Side-chain replacements in a nanobody against a Sutterella winged helix-turn-helix protein

The surface covered by this nanobody was a largely nonpolar patch of helix and loop residues, bordered by an extended segment near the target's N-terminus. The target was a winged helix-turn-helix domain-containing protein from Sutterella, possibly represented here by just one domain.

Target sequence: MVDSRPIHLTGTEFKVLATLMRHKDKVLSHEYLLRTVWGPEYVGETHYVRVVIARLRQKLKEVGFNAELIRAVSGIGYVMETAVAKGEPIS

Starting nanobody: QVQLQESGGGLVQAGGSLRLSCAASGSISSFLFVGWYRQAPGKLRELVAAIFINGFAYYADSVKGRFTISRDNAKNTVYLQMNSLKAEDTAVYYCNARLTTIGTSKSYWGQGTQVTVSS

Numbering runs sequentially along each chain and follows no antibody scheme. All structures and binding effects were model predictions, and experiments might show otherwise.

Initially, the binder's CDR1, CDR2 and nearby framework gathered around target Met21, Val63 and Phe65, while CDR3 followed the target from Arg5 to Phe14. Each variant replaced binder residues in the current lead, meaning the best design up to that point.

Variant 1. F56I and Y58F altered two CDR2 aromatics. Phe56 had touched target Lys24, Leu69 and Met80 through Thr82, while Tyr58 had lain against target Phe65 and hydrogen-bonded to the Asn66 backbone. Once both were made, the binder was predicted to grip more loosely than the starting design. No reliable pose emerged, so the effects of losing a ring and a hydroxyl remained unresolved.

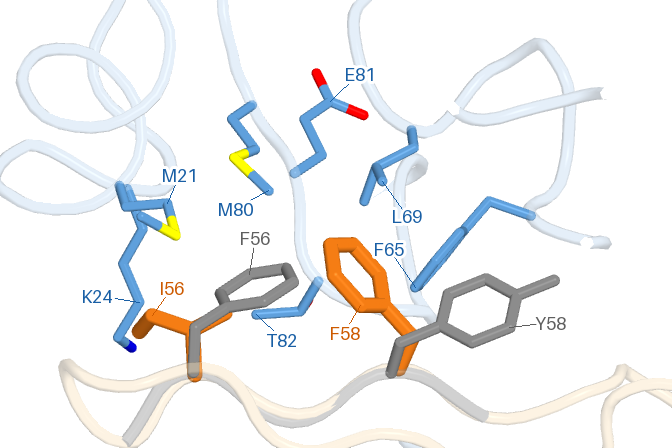
F56I and Y58F laid onto the earlier pose, with old side chains gray, new ones orange and target residues, including Lys24, Phe65 and Met80, blue. The close-ups each come from a single predicted structure, whose polar contacts are dashed; only those that persist from model to model count as bonds in the text.

Variant 2. L32F enlarged a CDR1 leucine that had rested on target Leu17. Predicted binding suffered badly. The binder could not be placed with confidence, though the site may have lacked room for a ring.

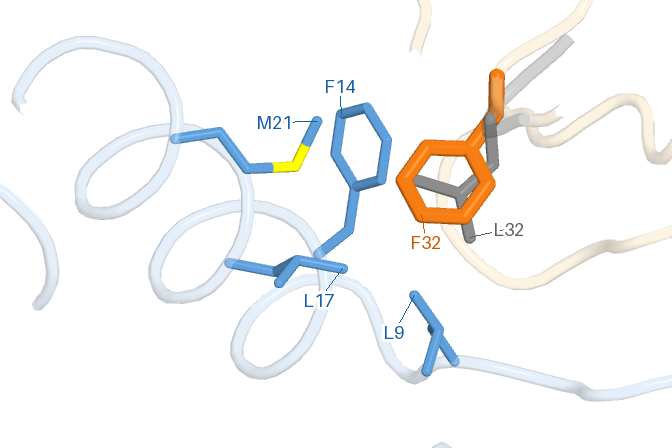
L32F beside target Leu9, Phe14, Leu17 and Met21.

Variant 3. Y58W replaced the tyrosine that met target Phe65 and Asn66. Against the current lead, its computed binding was judged far worse. The pose was uncertain; the bulkier indole perhaps could not reproduce tyrosine's fit and hydrogen bond.

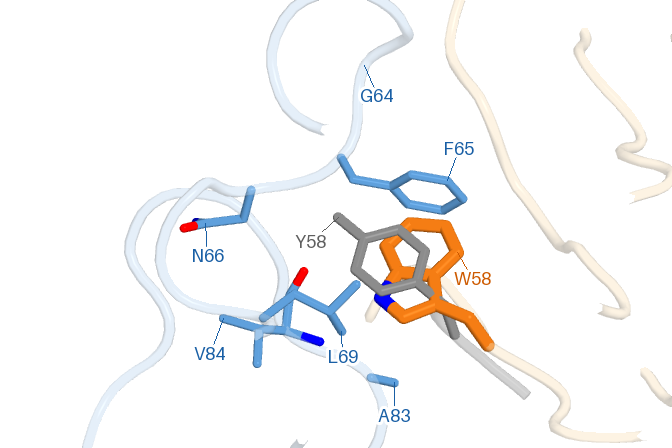
Y58W near target Phe65, Asn66 and Leu69.

Variant 4. T104Y changed a CDR3 threonine that had only grazed target His8. It made predicted binding stronger and was carried forward. Tyr104 found no stable partner, so its own contacts did not explain the gain. The loop may have resettled: binder Arg98 and Thr100 gained hydrogen bonds to the backbones of target Asp3 and Ile7, respectively, and Thr100 traded target Phe14 for Leu9.

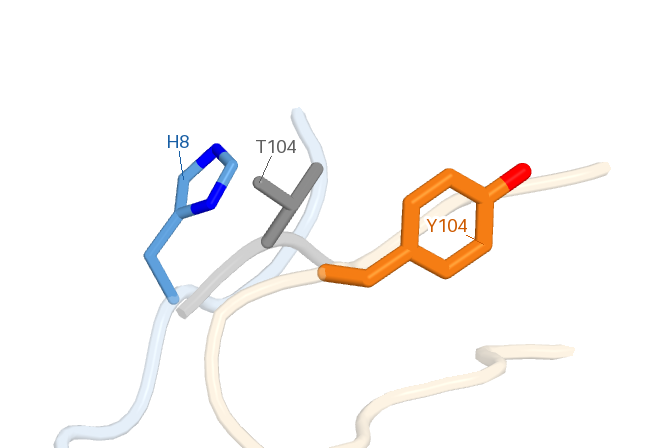
T104Y beside target His8.

Variant 5. I53F put a ring on a CDR2 position that had scarcely reached target Met21. The prediction came out far better than for the current lead, and the replacement was kept. Phe53 lay across target Phe14, Ala18 and Met21, on successive turns of a helix. It probably buried a nonpolar face that isoleucine was too short to cover, with little Ala18 leaving room for the ring.

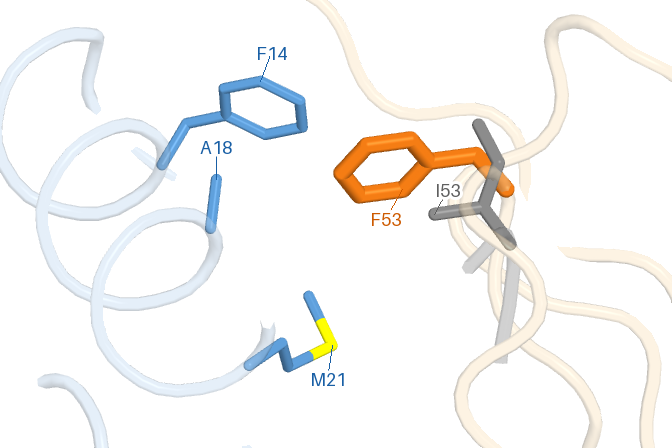
I53F with target Phe14, Ala18 and Met21.

Variant 6. R98Y and K106P came together in CDR3. Arg98 had touched target Val63 and hydrogen-bonded to the Asp3 and Arg5 backbones, while Lys106 had brushed target Pro6. With both made, the binder was expected to grip more tightly, and it became the current lead. Tyr98 kept the Arg5 bond and nestled among target Arg5, Pro6, Ile7 and Val63, while Pro106 stayed marginal. Broader packing or a stiffer loop could have helped, but neither replacement was tested alone.

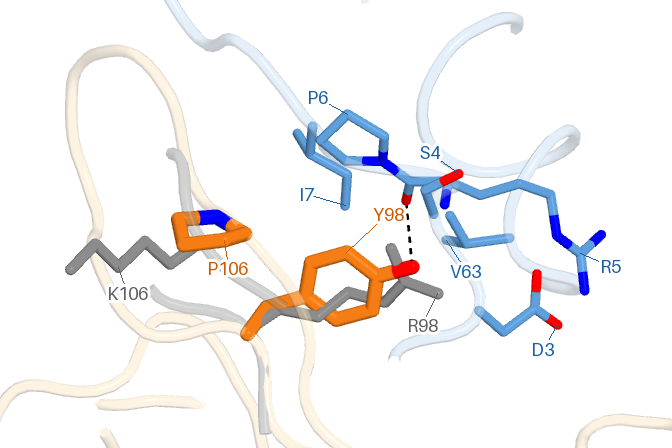
R98Y and K106P near target Asp3 through Ile7 and Val63.

Variant 7. Y98F removed the hydroxyl through which Tyr98 had bonded to the target's Arg5 backbone. Modelled binding suffered greatly. Phe98 still touched target Ile7 and Val63 but lost Arg5 and Pro6, suggesting that the hydrogen bond also held the ring against that segment.

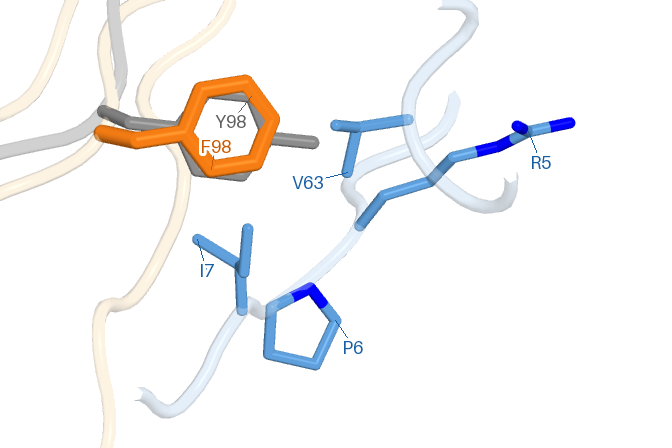
Y98F among target Arg5, Pro6, Ile7 and Val63.

Variant 8. I102H replaced a CDR3 isoleucine seated on target Gly11 and Phe14. Its predicted binding was judged worse than the current lead's. His102 kept both contacts and added target Leu9, so the cost may have come from placing a polar ring on a nonpolar surface.

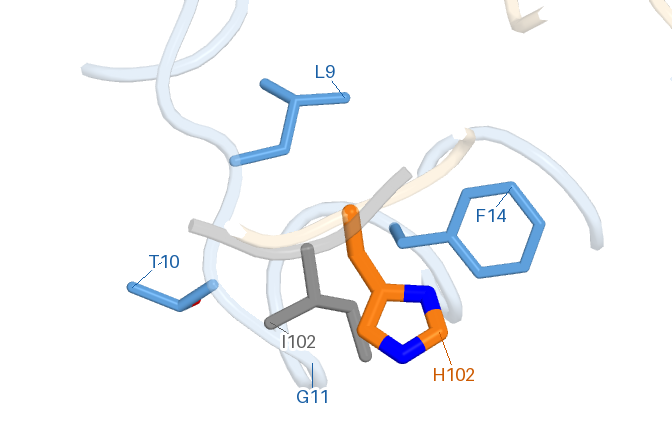
I102H beside target Leu9, Thr10, Gly11 and Phe14.

Variant 9. F33W enlarged a CDR1 ring lodged among target Ile7, Val63 and Phe65. It made computed binding much weaker. Trp33 retained those partners and reached target Leu60, while binder Leu32 shifted from target Ile7 to Phe14. The indole possibly crowded a site that was already well filled.

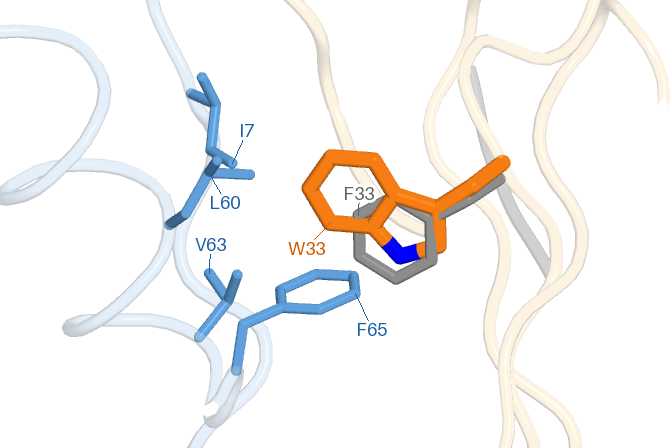
F33W among target Ile7, Leu60, Val63 and Phe65.

Variant 10. Y58D put a short, charged side chain where tyrosine had touched target Phe65, Asn66 and Leu69. Relative to the current lead, the prediction was far worse. No dependable pose was found, but aspartate presumably gave up the aromatic packing and was costly to bury.

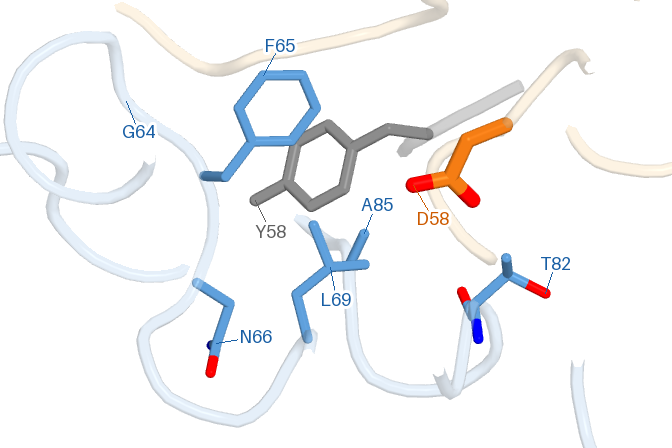
Y58D near target Gly64, Phe65, Asn66 and Leu69.

Variant 11. Y104S shortened the tyrosine that, in the current lead, had come to rest on target Pro6. Once it was made, the binder was predicted to hold more loosely. Ser104 only skimmed target Pro6, Ile7 and His8, consistent with a useful contact between ring and proline having been lost.

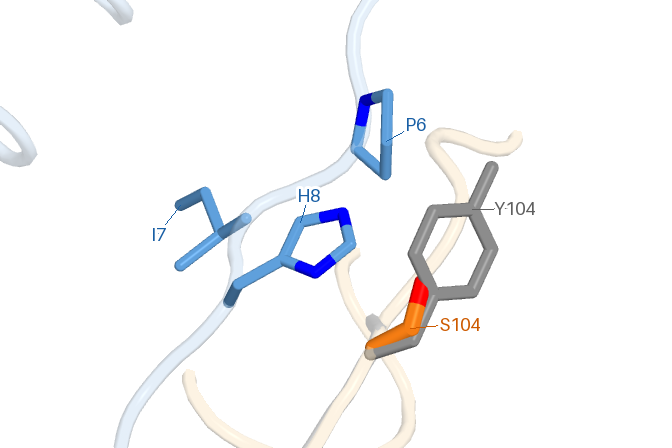
Y104S beside target Pro6, Ile7 and His8.

Variant 12. I102V trimmed a carbon from the side chain covering target Gly11 and Phe14. Predicted binding was essentially unaffected, and the current lead kept isoleucine. Val102 reached the same residues, so the extra carbon seemed dispensable.

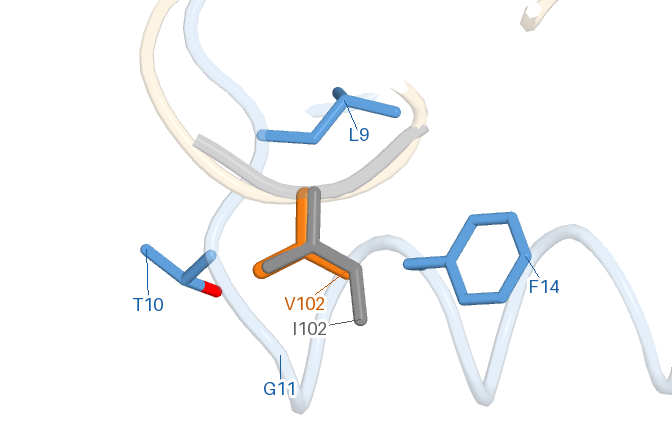
I102V beside target Leu9, Thr10, Gly11 and Phe14.

Variant 13. Y98L replaced the tyrosine spanning target Arg5, Pro6, Ile7 and Val63. Its modelled binding was judged far worse. Leu98 touched only target Ile7, and probably suffered from lacking both the ring's reach and the hydroxyl's hydrogen bond.

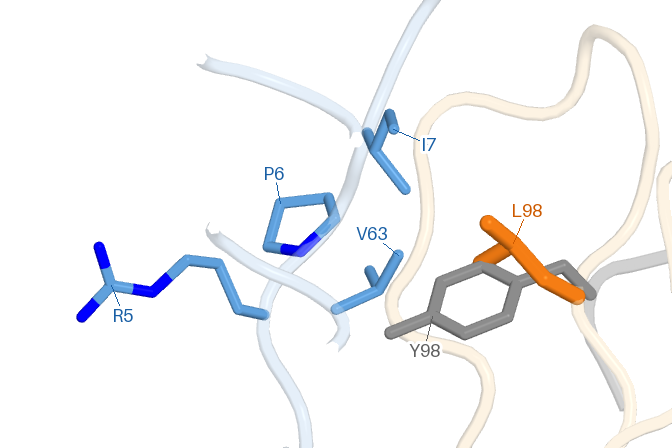
Y98L among target Arg5, Pro6, Ile7 and Val63.

Variant 14. Y58N was paired with S105T. Tyr58 had bonded to the target's Asn66 backbone beside Phe65 and Leu69, and Ser105 had paired backbone to backbone with target Ile7. Together they made predicted binding much weaker. Asn58 lost target Asn66, Thr105 added a hydrogen bond to target Ile7, and binder Ile102 left target Gly11 and Phe14. Earlier results made the loss of tyrosine the likelier cause, although this variant could not establish that.

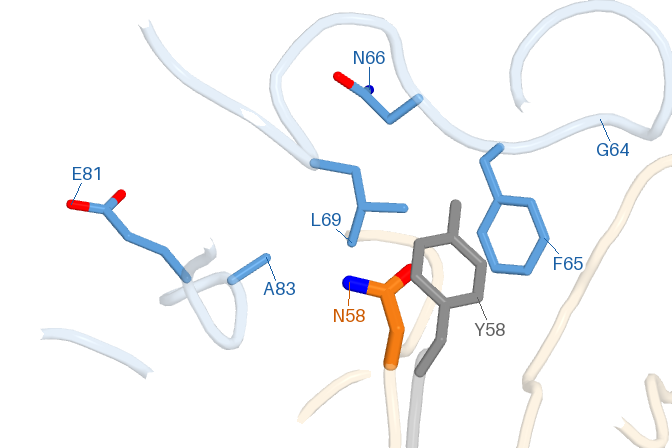
Y58N near target Phe65, Asn66 and Leu69.

Variant 15. I102F placed an aromatic ring where isoleucine had met target Gly11 and Phe14. The computed result was worse than the current lead's. Phe102 kept only target Phe14, hinting that a ring sat less well here than a compact, branched side chain.

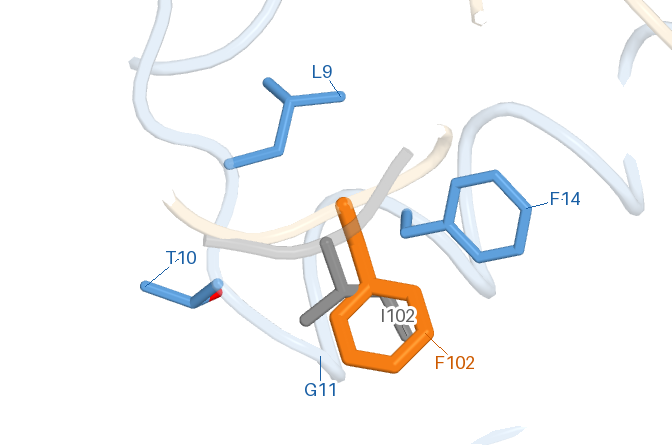
I102F beside target Leu9, Thr10, Gly11 and Phe14.

Variant 16. A57M accompanied I102F. Ala57 had lightly touched target Thr82, and Ile102 had covered target Gly11 and Phe14. With both made, the expected grip was looser. Met57 remained peripheral, and this time Phe102 kept both partners, so losing target Gly11 could not be the whole explanation for phenylalanine's showing.

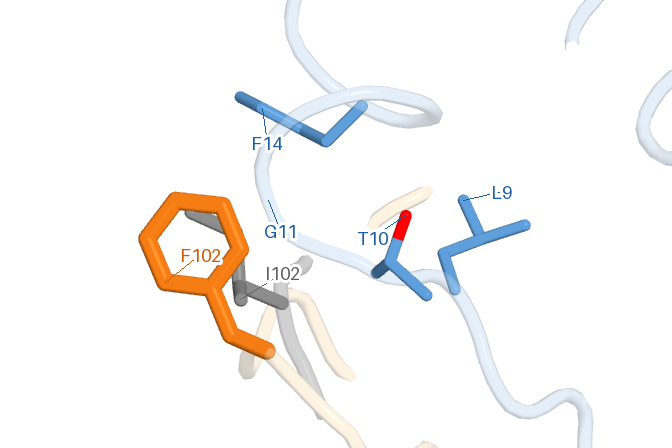
I102F, from the paired variant, with target Leu9, Thr10, Gly11 and Phe14.

Variant 17. F53K and Y98R exchanged two aromatics for positive charges. Phe53 had covered target Phe14 and Ala18, and Tyr98 had met target Arg5 through Ile7 and Val63. Predicted binding suffered severely, and no trustworthy pose emerged. Since earlier leads had accommodated Arg98, lysine on the nonpolar helix face was the more plausible cause, though it was not tested separately.

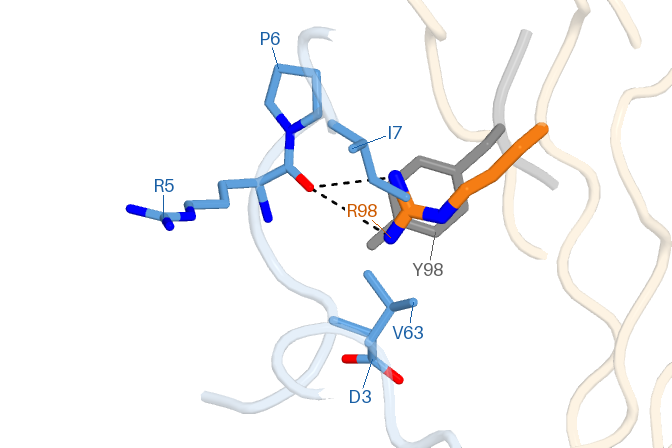
Y98R near target Asp3, Arg5, Pro6, Ile7 and Val63.

The best design overall was variant 6, which carried I53F, R98Y, T104Y and K106P. It was predicted to bind far better than the starting nanobody, with a confidently modelled interface.

Final sequence: QVQLQESGGGLVQAGGSLRLSCAASGSISSFLFVGWYRQAPGKLRELVAAIFFNGFAYYADSVKGRFTISRDNAKNTVYLQMNSLKAEDTAVYYCNAYLTTIGYSPSYWGQGTQVTVSS

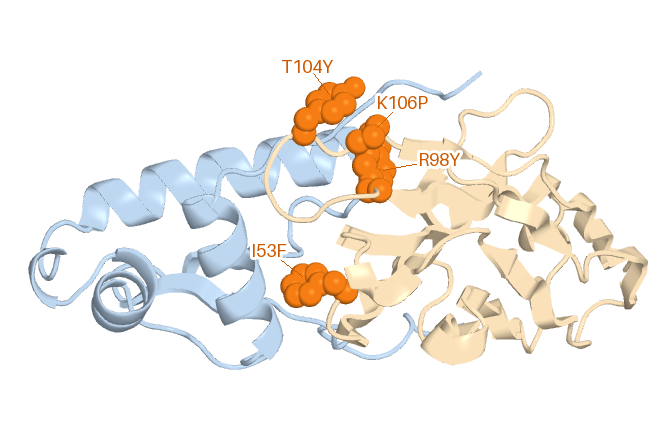
The whole final complex, with the target pale blue, the binder pale orange and side chains that differ from the start as orange spheres.

For this target, the predictions favored well-fitted aromatics on nonpolar surfaces, supported by hydrogen bonds to exposed backbone. On the binder, that meant Phe53 against the target helix at Phe14 and Ala18, and Phe33 among target Ile7, Val63 and Phe65. It also meant tyrosines at binder positions 58 and 98, which packed while bonding to the backbones of target Asn66 and Arg5. The evidence for the hydroxyl itself was clearest at 98. Tyrosine was preferred at binder position 104, near target Pro6, and either isoleucine or valine suited 102.

The predictions disfavored enlarging binder Leu32 or Phe33, placing rings at 102, and giving up Tyr58 or Tyr98. Charge also appeared unwelcome at 58 and, less certainly, at 53. Reaching additional target residues was no guarantee of better predicted binding when a side chain's size or polarity seemed ill suited to its site.